# Substitutions in a nanobody against a MarR family regulator

The target, a bacterial MarR family transcriptional regulator: MELDNCINYLLSTSQNRVFKHFKSLLSPYNITPAEYGVLNCLINSNLNTPKAIGNTLNLEPSTISGILDKMSKKDLITRQTDNENRRTVLINSTNKAKDLWPTLEKKAYQLNNHYFANLTNEETVVFKKILLKINKTTF

The starting binder, a nanobody of 117 residues: QVQLQESGGGLVQAGGSLRLSCKASGIFLRIYIVTWYRQAPGKERELVALIDEEGKTATVDSVKGRFTISRDNVQNTVYLEMNNLKPEDTAVYYCNAESFSLRADYWGQGTQVTVSS

This is the structural model for those sequences.
């Protein structure tokens, strides 16, 4: 099977290009794409536990824990123990993160506009549908 | 409990028009990709039209120019306007709502559309 027909190769190279671009757009603000994802969960989705955030972002527990540690050191989030369940940690965005968020969201729209500008509306929605199908295929 | 309910199906003469509705409860369709599928007897279910979270649409070639998908966020409803109906459009039409981040995939029960010649 030639590389150009390999789904793993096509997806990984495409993802890496988009990831590097997003990283470059966010770097002036000292934010990684993963940290952007966490802030999106907190701000847009009201997901405030490490488990919920990790599941949404499809990240292993150790990976999400490391990301949250770095974000806490950057004063982007705070942690507190849930009064109702002392084993549960609640994650909150800081005022620093909330003030920065509109700028970060503009960078995400800029990224999307860059890659979708060469696609028709039909191509864009079919692309999303294809990715949904891949994500639901069991192995 | 999430529920998608299709309505507006029925029997219509060739060349006629129907408007299908997919009304949701328990979710806001605005944050989902909503797809109309259809399944004719003895055939596989096929995509007909879809609308994304930003209002961008796509339709399959066989219905392009005849079918239009739209969304009313106030009524929490997605529509399929079907014009110039043909006997080959006869099928059960299903509404589907999907979200990547919510890992959600909801289906309605379907509504029958029958186009007589």
């Amino acid at each position: 099977m030639e590389l150009d027909n390999c789904i793993n190769y096509l997806l990984s190279t495409s993802q890496n290009r988009v990831f590097k671009h997003f990283k470059s757009l966010l770097s002036p603000y000292n934010i990684t794409p993963a940290e952007y994802g966490v802030l999106n969960c907190l701000i847009n989705s009201n997901l405030n536990t490490p488990k919920a955030i990790g599941n949404t972002l499809n990240l292993e527990p150790s990976t999400i824990s490391g990301i949250l540690d770095k974000m806490s050191k950057k004063d982007l989030i705070t942690r507190q123990t849930d009064n109702e369940n002392r084993r549960t940690v609640l994650i909150n965005s800081t005022n620093k993160a909330k003030d920065l968020w509109p700028t970060l969201e503009k960078k995400a729209y800029q990224l999307n506009n860059h890659y979708f500008a060469n696609l028709t509306n039909e191509e864009t929605v079919v692309f999303k549908k294809i990715l949904l199908k891949i994500n639901k295929t069991t192995f | 409990q999430v529920q998608l309910q299709e309505s507006g199906g029925g029997l219509v003469q060739a060349g006629g028009s129907l408007r299908l509705s997919c009304k949701a409860s328990g979710i806001f369709l605005r944050i989902y990709i909503v797809t109309w599928y259809r399944q004719a007897p003895g055939k596989e279910r096929e995509l007909v039209a879809l609308i994304d979270e930003e209002g961008k649409t796509a339709t399959v070639d066989s219905v392009k120019g005849r079918f239009t998908i739209s969304r009313d966020n106030v009524q929490n409803t997605v529509y399929l306007e079907m014009n110039n109906l043909k006997p080959e459009d006869t099928a059960v039409y299903y509404c589907n709502a999907e979200s990547f981040s919510l890992r959600a995939d909801y289906w309605g029960q379907g509504t029958q559309v029958t186009v007589s010649s």

The site is mainly a helical stretch of the target from Asn121 to Lys136, where Val125 and Leu132 offer nonpolar surface among the charged Glu122, Lys128, Lys129 and Lys136. A second patch lies around target Asn55 and Thr56. Numbering is sequential along each chain and follows no antibody scheme.

All structures and binding outcomes here come from a model, and none is measured. Each step alters the baseline, the best design so far, which stays the same unless a replacement is stated.

## Lys56Leu

Binder Lys56, in CDR2, lies against target Asn121 and Thr124. If only predicted gains in binding are worth keeping, does Lys56Leu qualify?

It doesn't; predicted binding drops sharply, and the model finds no reliable pose. Both target neighbors are polar, so a purely hydrocarbon side chain may suit them poorly.

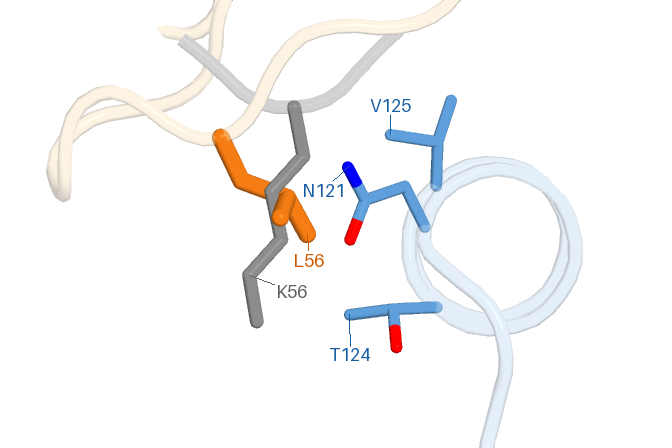
Lys56Leu beside target Asn121, Thr124 and Val125, with the old side chain gray, the new one orange and target residues blue. Only one of the repeated predictions is pictured each time, with dashes for its possible hydrogen bonds; only those that persist from model to model count as bonds in the text.

## Arg103Tyr

Binder Arg103, in CDR3, hydrogen bonds to the backbone of target Asn55. Should Arg103Tyr be considered a downgrade from the baseline?

Yes, a large predicted downgrade, with no trustworthy placement of the binder. Tyrosine probably cannot reproduce the bond made by arginine's long, flexible side chain.

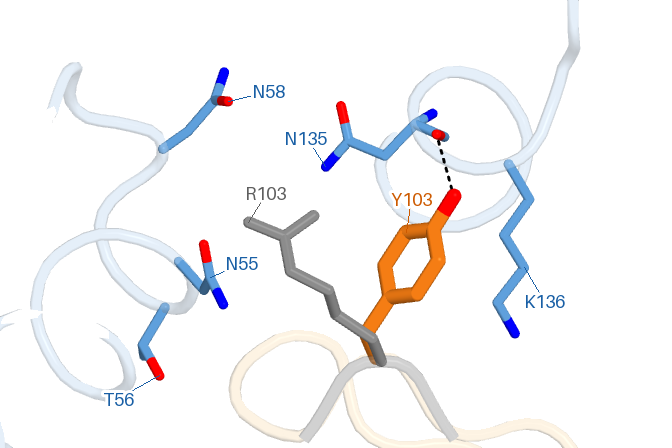
Arg103Tyr with target Asn55, Thr56, Asn58, Asn135 and Lys136.

## Leu50Tyr + Lys56Leu + Phe100Asn

In CDR2, binder Leu50 rests on target Val125, and Lys56 on Asn121 and Thr124. In CDR3, Phe100 covers target Leu131, Leu132 and Asn135. Do these substitutions strengthen, weaken or preserve binding?

They weaken it greatly, by the model's estimate, and leave the pose uncertain. Lys56Leu is damaging by itself, so little can be inferred about the other two.

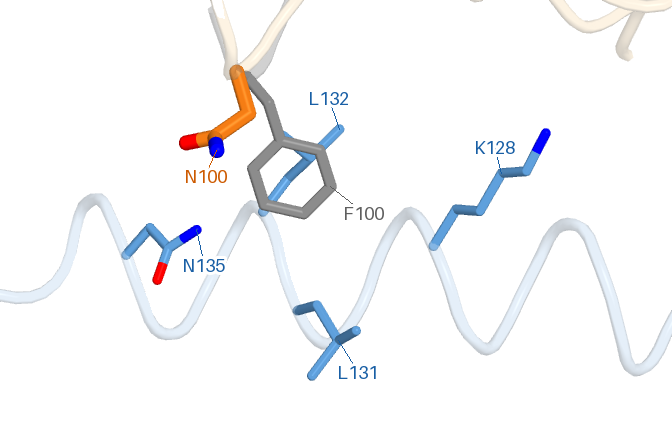
Phe100Asn with target Lys128, Leu131, Leu132 and Asn135.

## Ile33Gln

Binder Ile33, in CDR1, sits against target Lys128 and Leu132. Does Ile33Gln reduce affinity?

Yes, predicted affinity falls steeply, and no dependable complex emerges. A polar amide is likely a poor partner for leucine and the hydrocarbon stem of lysine.

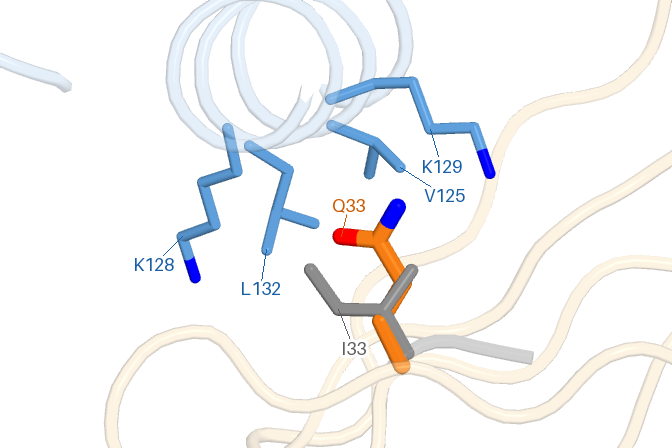
Ile33Gln with target Val125, Lys128, Lys129 and Leu132.

## Ile33Trp + Ala58Tyr + Thr59Lys

Binder Ile33 contacts target Lys128 and Leu132. In CDR2, Ala58 meets target Glu122, which Thr59 only grazes. Is this variant worse at binding than the baseline?

Yes, it is predicted to be far worse, with no settled pose. Two bulky rings may crowd the interface, though the three effects cannot be separated.

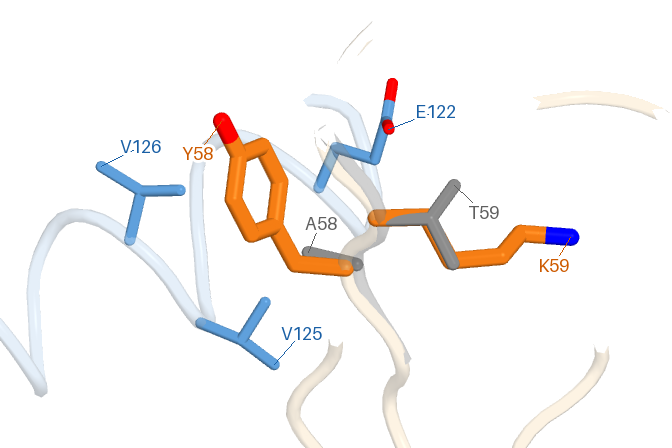
Ala58Tyr and Thr59Lys, laid onto the baseline's pose, near target Glu122, Val125 and Val126.

## Ile31Leu

Binder Ile31, in CDR1, has no consistent contact with the target. Does Ile31Leu sacrifice binding strength?

No, predicted strength is about the same. Leucine makes no lasting contact either, which probably explains the indifference. The baseline keeps Ile31.

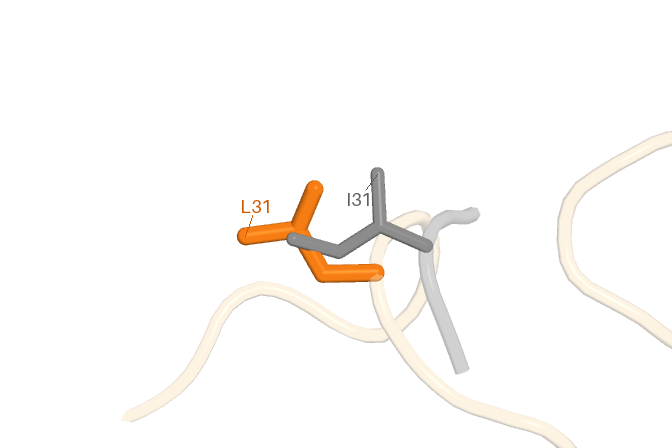
Ile31Leu, with no target residue near enough to draw.

## Thr35Trp + Arg103Thr + Asp105Tyr

Binder Thr35, in CDR1, hydrogen bonds to target Lys129. In CDR3, Arg103 bonds to the backbone of target Asn55, and Asp105 forms a salt bridge with Lys136. Does this set qualify as an improvement?

It doesn't; computed binding goes far down, and the binder cannot be placed with confidence. Three polar links are disturbed together, and any of them could matter.

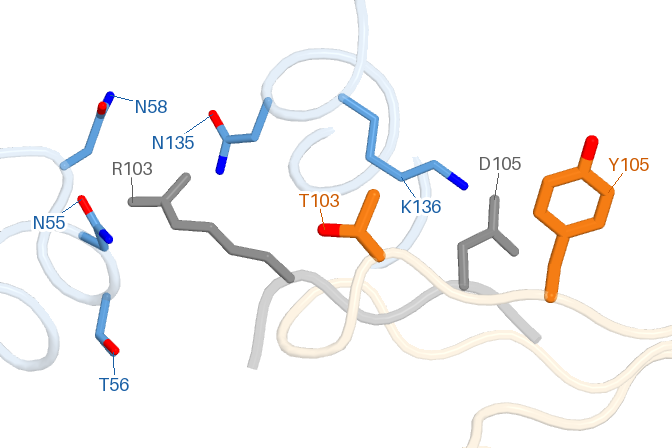
Arg103Thr and Asp105Tyr with target Asn55, Thr56, Asn58, Asn135 and Lys136.

## Thr35Gly + Leu50Lys + Asp105Pro

Binder Thr35, Leu50 and Asp105 engage target Lys129, Val125 and Lys136, respectively. Is this combination a downgrade?

Yes, a severe one in the prediction, which yields no credible pose. Glycine and proline lack the polar side chains that hold the target's lysines, and Lys50 brings charge to a nonpolar contact. Each is a plausible cause.

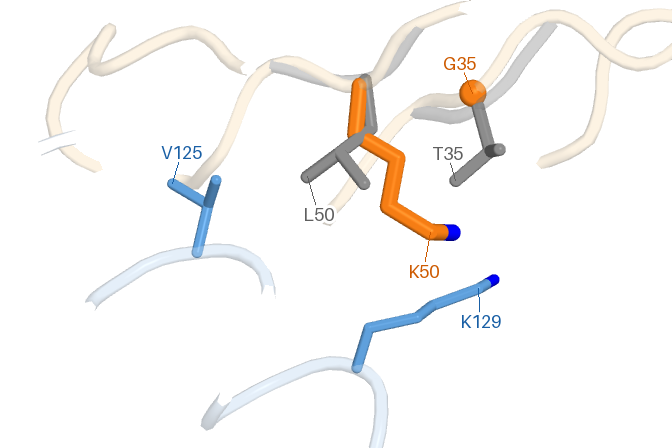
Leu50Lys and Thr35Gly, laid onto the baseline's pose, with target Val125 and Lys129.

## Leu50Phe

Binder Leu50 leans on target Val125. What is the best estimate for Leu50Phe: stronger, weaker or preserved binding?

Roughly preserved, by the model's estimate. The ring keeps Val125 and also reaches target Glu122, but the salt bridge from binder Lys64 to Glu122 disappears. Gain and loss may cancel, and Leu50 stays.

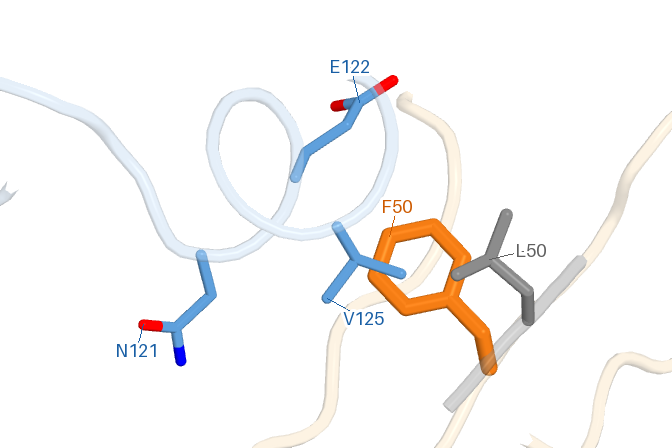
Leu50Phe with target Asn121, Glu122 and Val125.

## Ser99Asn

Binder Ser99, in CDR3, only brushes target Leu132. Does Ser99Asn reduce affinity?

Yes, predicted affinity is much lower, and the pose becomes unreliable. So slight a contact does not explain this; the serine may help shape the loop.

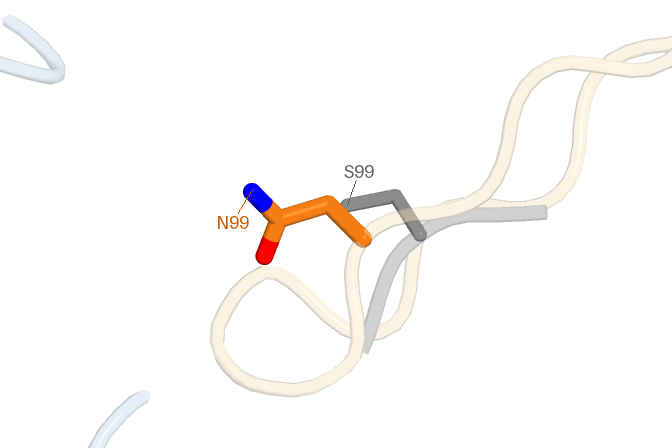
Ser99Asn, with no target residue close enough to show.

## Ile33Leu

Binder Ile33 nestles against target Lys128 and Leu132. Is Ile33Leu worse at binding than the baseline?

No, it is predicted to be better, and it joins the baseline. Leucine keeps Leu132 and touches Lys129 in place of Lys128. It retains the nonpolar character that glutamine lacks, without tryptophan's bulk, and its different branching may fit more comfortably.

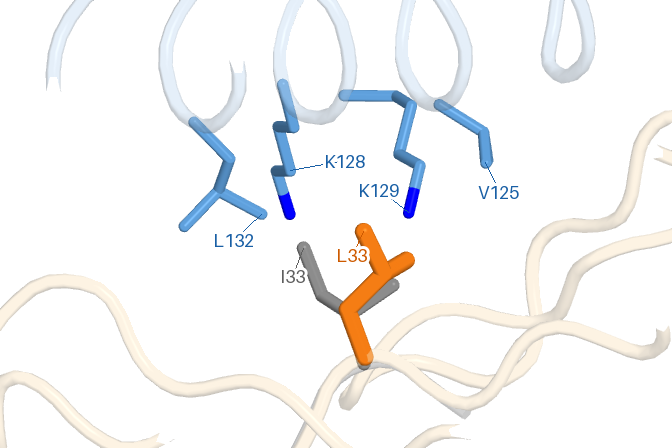
Ile33Leu with target Val125, Lys128, Lys129 and Leu132.

## Phe100Leu

Binder Phe100 spans target Leu131, Leu132 and Asn135. Does Phe100Leu sacrifice binding strength?

No, predicted strength improves, and the baseline now carries Leu33 and Leu100. The new leucine touches only Asn135, and binder Asp105 loses its packing against target Lys136 while keeping the salt bridge. These sparser contacts do not explain the gain.

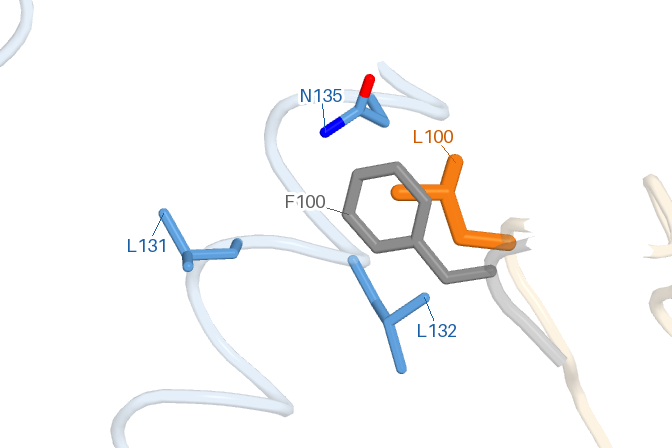
Phe100Leu with target Leu131, Leu132 and Asn135.

## Thr57Val + Ser101Gly + Asp105Glu

Binder Thr57, in CDR2, skims target Asn121, Glu122 and Val125. In CDR3, Ser101 grazes target Thr56, and Asp105 pairs with Lys136. Does this trio qualify as a gain?

It doesn't; predicted binding goes down. Val57 stays peripheral, the backbone of Gly101 hydrogen bonds to target Thr56, and Glu105 keeps the salt bridge while adding packing on Lys136. Binder framework residue Leu47 loses contact with target Lys129, but the cause of the decline is unclear.

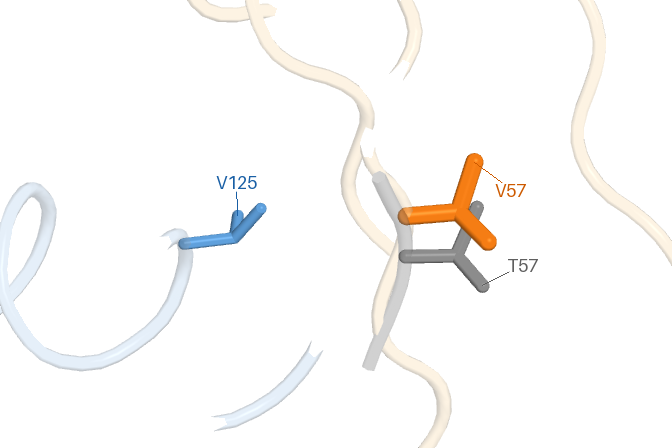
Thr57Val beside target Val125.

## Lys56Leu + Ser101Gln + Asp105Trp

Binder Lys56 meets target Asn121 and Thr124, Ser101 lightly contacts target Thr56, and Asp105 bridges to Lys136. Should this variant count as a downgrade?

Yes, a large predicted downgrade, despite new contacts. Leu56 adds target Val125, Gln101 hydrogen bonds to target Asn40, Ser45 and Thr56, and binder Glu54 reaches target Tyr109. However, Trp105 rests on Lys136 without a salt bridge, and binder Glu98 slips off target Leu132. The lost charge pair and Leu56, unfavorable by itself earlier, may outweigh the additions.

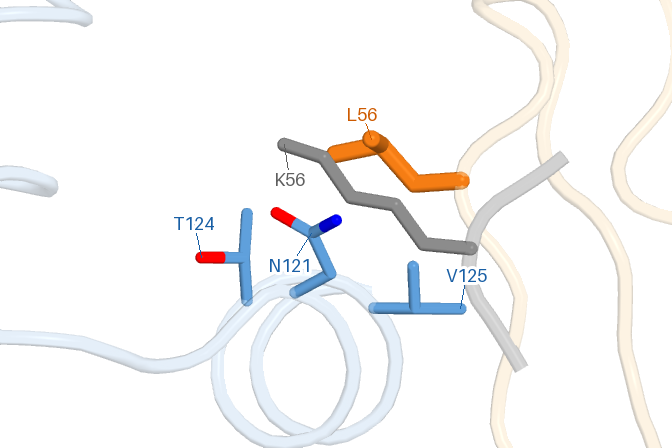
Lys56Leu with target Asn121, Thr124 and Val125.

## Leu33Ser + Glu53Thr + Thr57Gly

Binder Leu33 contacts target Lys129 and Leu132. In CDR2, Glu53 forms a salt bridge with target Lys128, and Thr57 skirts Asn121, Glu122 and Val125. Is binding strengthened, weakened or preserved?

Greatly weakened, by this estimate. None of the new residues holds a stable contact, and binder Lys56 loses target Thr124, although Asp105 regains packing on Lys136. Losing the nonpolar side chain at 33 would fit the Ile33Gln result, but that effect is not isolated here.

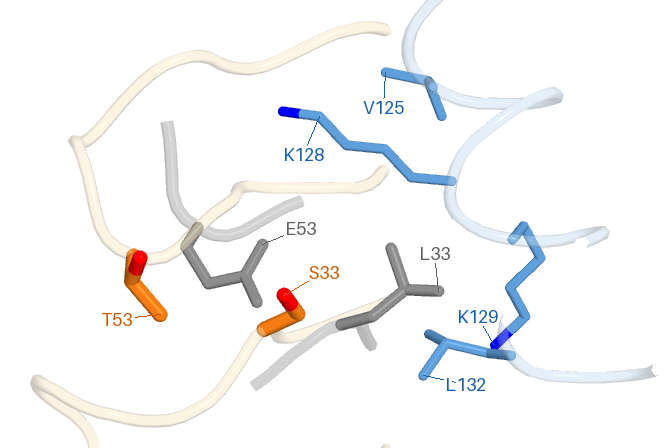
Leu33Ser and Glu53Thr with target Val125, Lys128, Lys129 and Leu132.

## Glu53Gln + Lys56Asn + Thr57Asn

Binder Glu53 pairs with target Lys128, Lys56 lies on Asn121 and Thr124, and Thr57 sits at the edge of the site. Do these substitutions reduce affinity?

No, they raise predicted affinity, and all three enter the baseline. Gln53 gives up the salt bridge, Asn56 keeps both target neighbors, and Asn57 remains marginal. Binder Asp52, already bridged to target Lys128, now packs against it too, while Leu47 loses target Lys129. Asp52 may make the second charge pair dispensable, and an amide plausibly suits the polar surroundings of binder position 56. No single substitution can be credited.

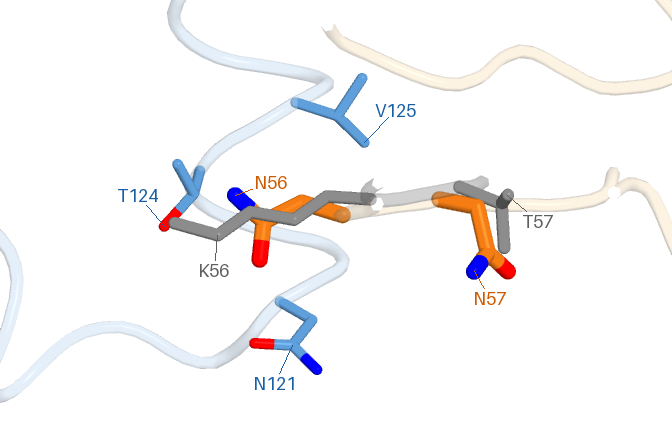
Lys56Asn and Thr57Asn with target Asn121, Thr124 and Val125.

## Leu50Phe + Asp52Thr + Glu54Ile

In CDR2, binder Leu50 now touches target Val125 and Lys129. Asp52 contacts Val125 and forms a salt bridge with Lys128, while Glu54 has no regular partner. Is this variant worse at binding than the baseline?

Yes, the model rates it far worse and offers no convincing pose. Leu50Phe was neutral in an earlier baseline, so suspicion falls on removing the remaining salt bridge to Lys128, though Glu54Ile or the combination could also be responsible.

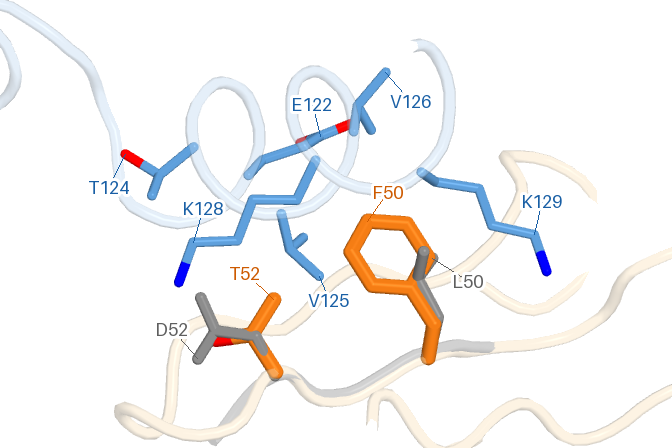
Asp52Thr and Leu50Phe, laid onto the baseline's pose, with target Glu122, Val125, Lys128 and Lys129 among their neighbors.

## What this target wants from a binder

The best design carries Ile33Leu + Glu53Gln + Lys56Asn + Thr57Asn + Phe100Leu. It is predicted to bind far better than the starting nanobody, with a confidently modelled interface.

Its sequence: QVQLQESGGGLVQAGGSLRLSCKASGIFLRIYLVTWYRQAPGKERELVALIDQEGNNATVDSVKGRFTISRDNVQNTVYLEMNNLKPEDTAVYYCNAESLSLRADYWGQGTQVTVSS

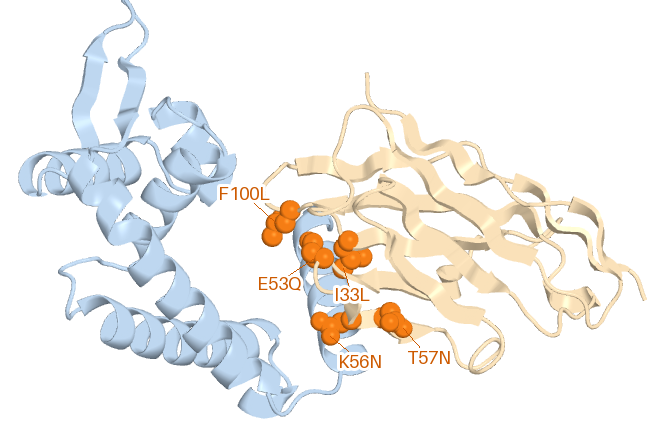
The whole final complex, with the target pale blue, the binder pale orange and side chains that differ from the start as orange spheres.

The predictions favor medium-sized nonpolar side chains along the target helix. Binder Leu33 ends up against target Lys128 and Leu132, Leu50 against Val125 and Lys129, and Leu100 against Asn135. Phenylalanine is tolerated at 50 in the starting design, but leucine is preferred at 100.

They also favor keeping partners for the target's charges: binder Asp52 for Lys128, Glu98 for Lys129 and Lys136, Asp105 for Lys136, and Lys64 for Glu122. Binder Thr35 and Tyr37 hydrogen bond to Lys129, and the small Ala58 sits against Glu122. These roles rest on modelled contacts and combined substitutions. Single substitutions support keeping Arg103, which reaches the backbone of target Asn55, and Ser99. Binder position 56 appears to need a polar side chain, while 53 can do without its charge, at least alongside Asn56 and Asn57.

The predictions argue against a polar residue at binder position 33, leucine at 56, tyrosine at 103, asparagine at 99, and stripping away several polar links at once. Extra contacts alone are a poor guide to predicted binding at this site.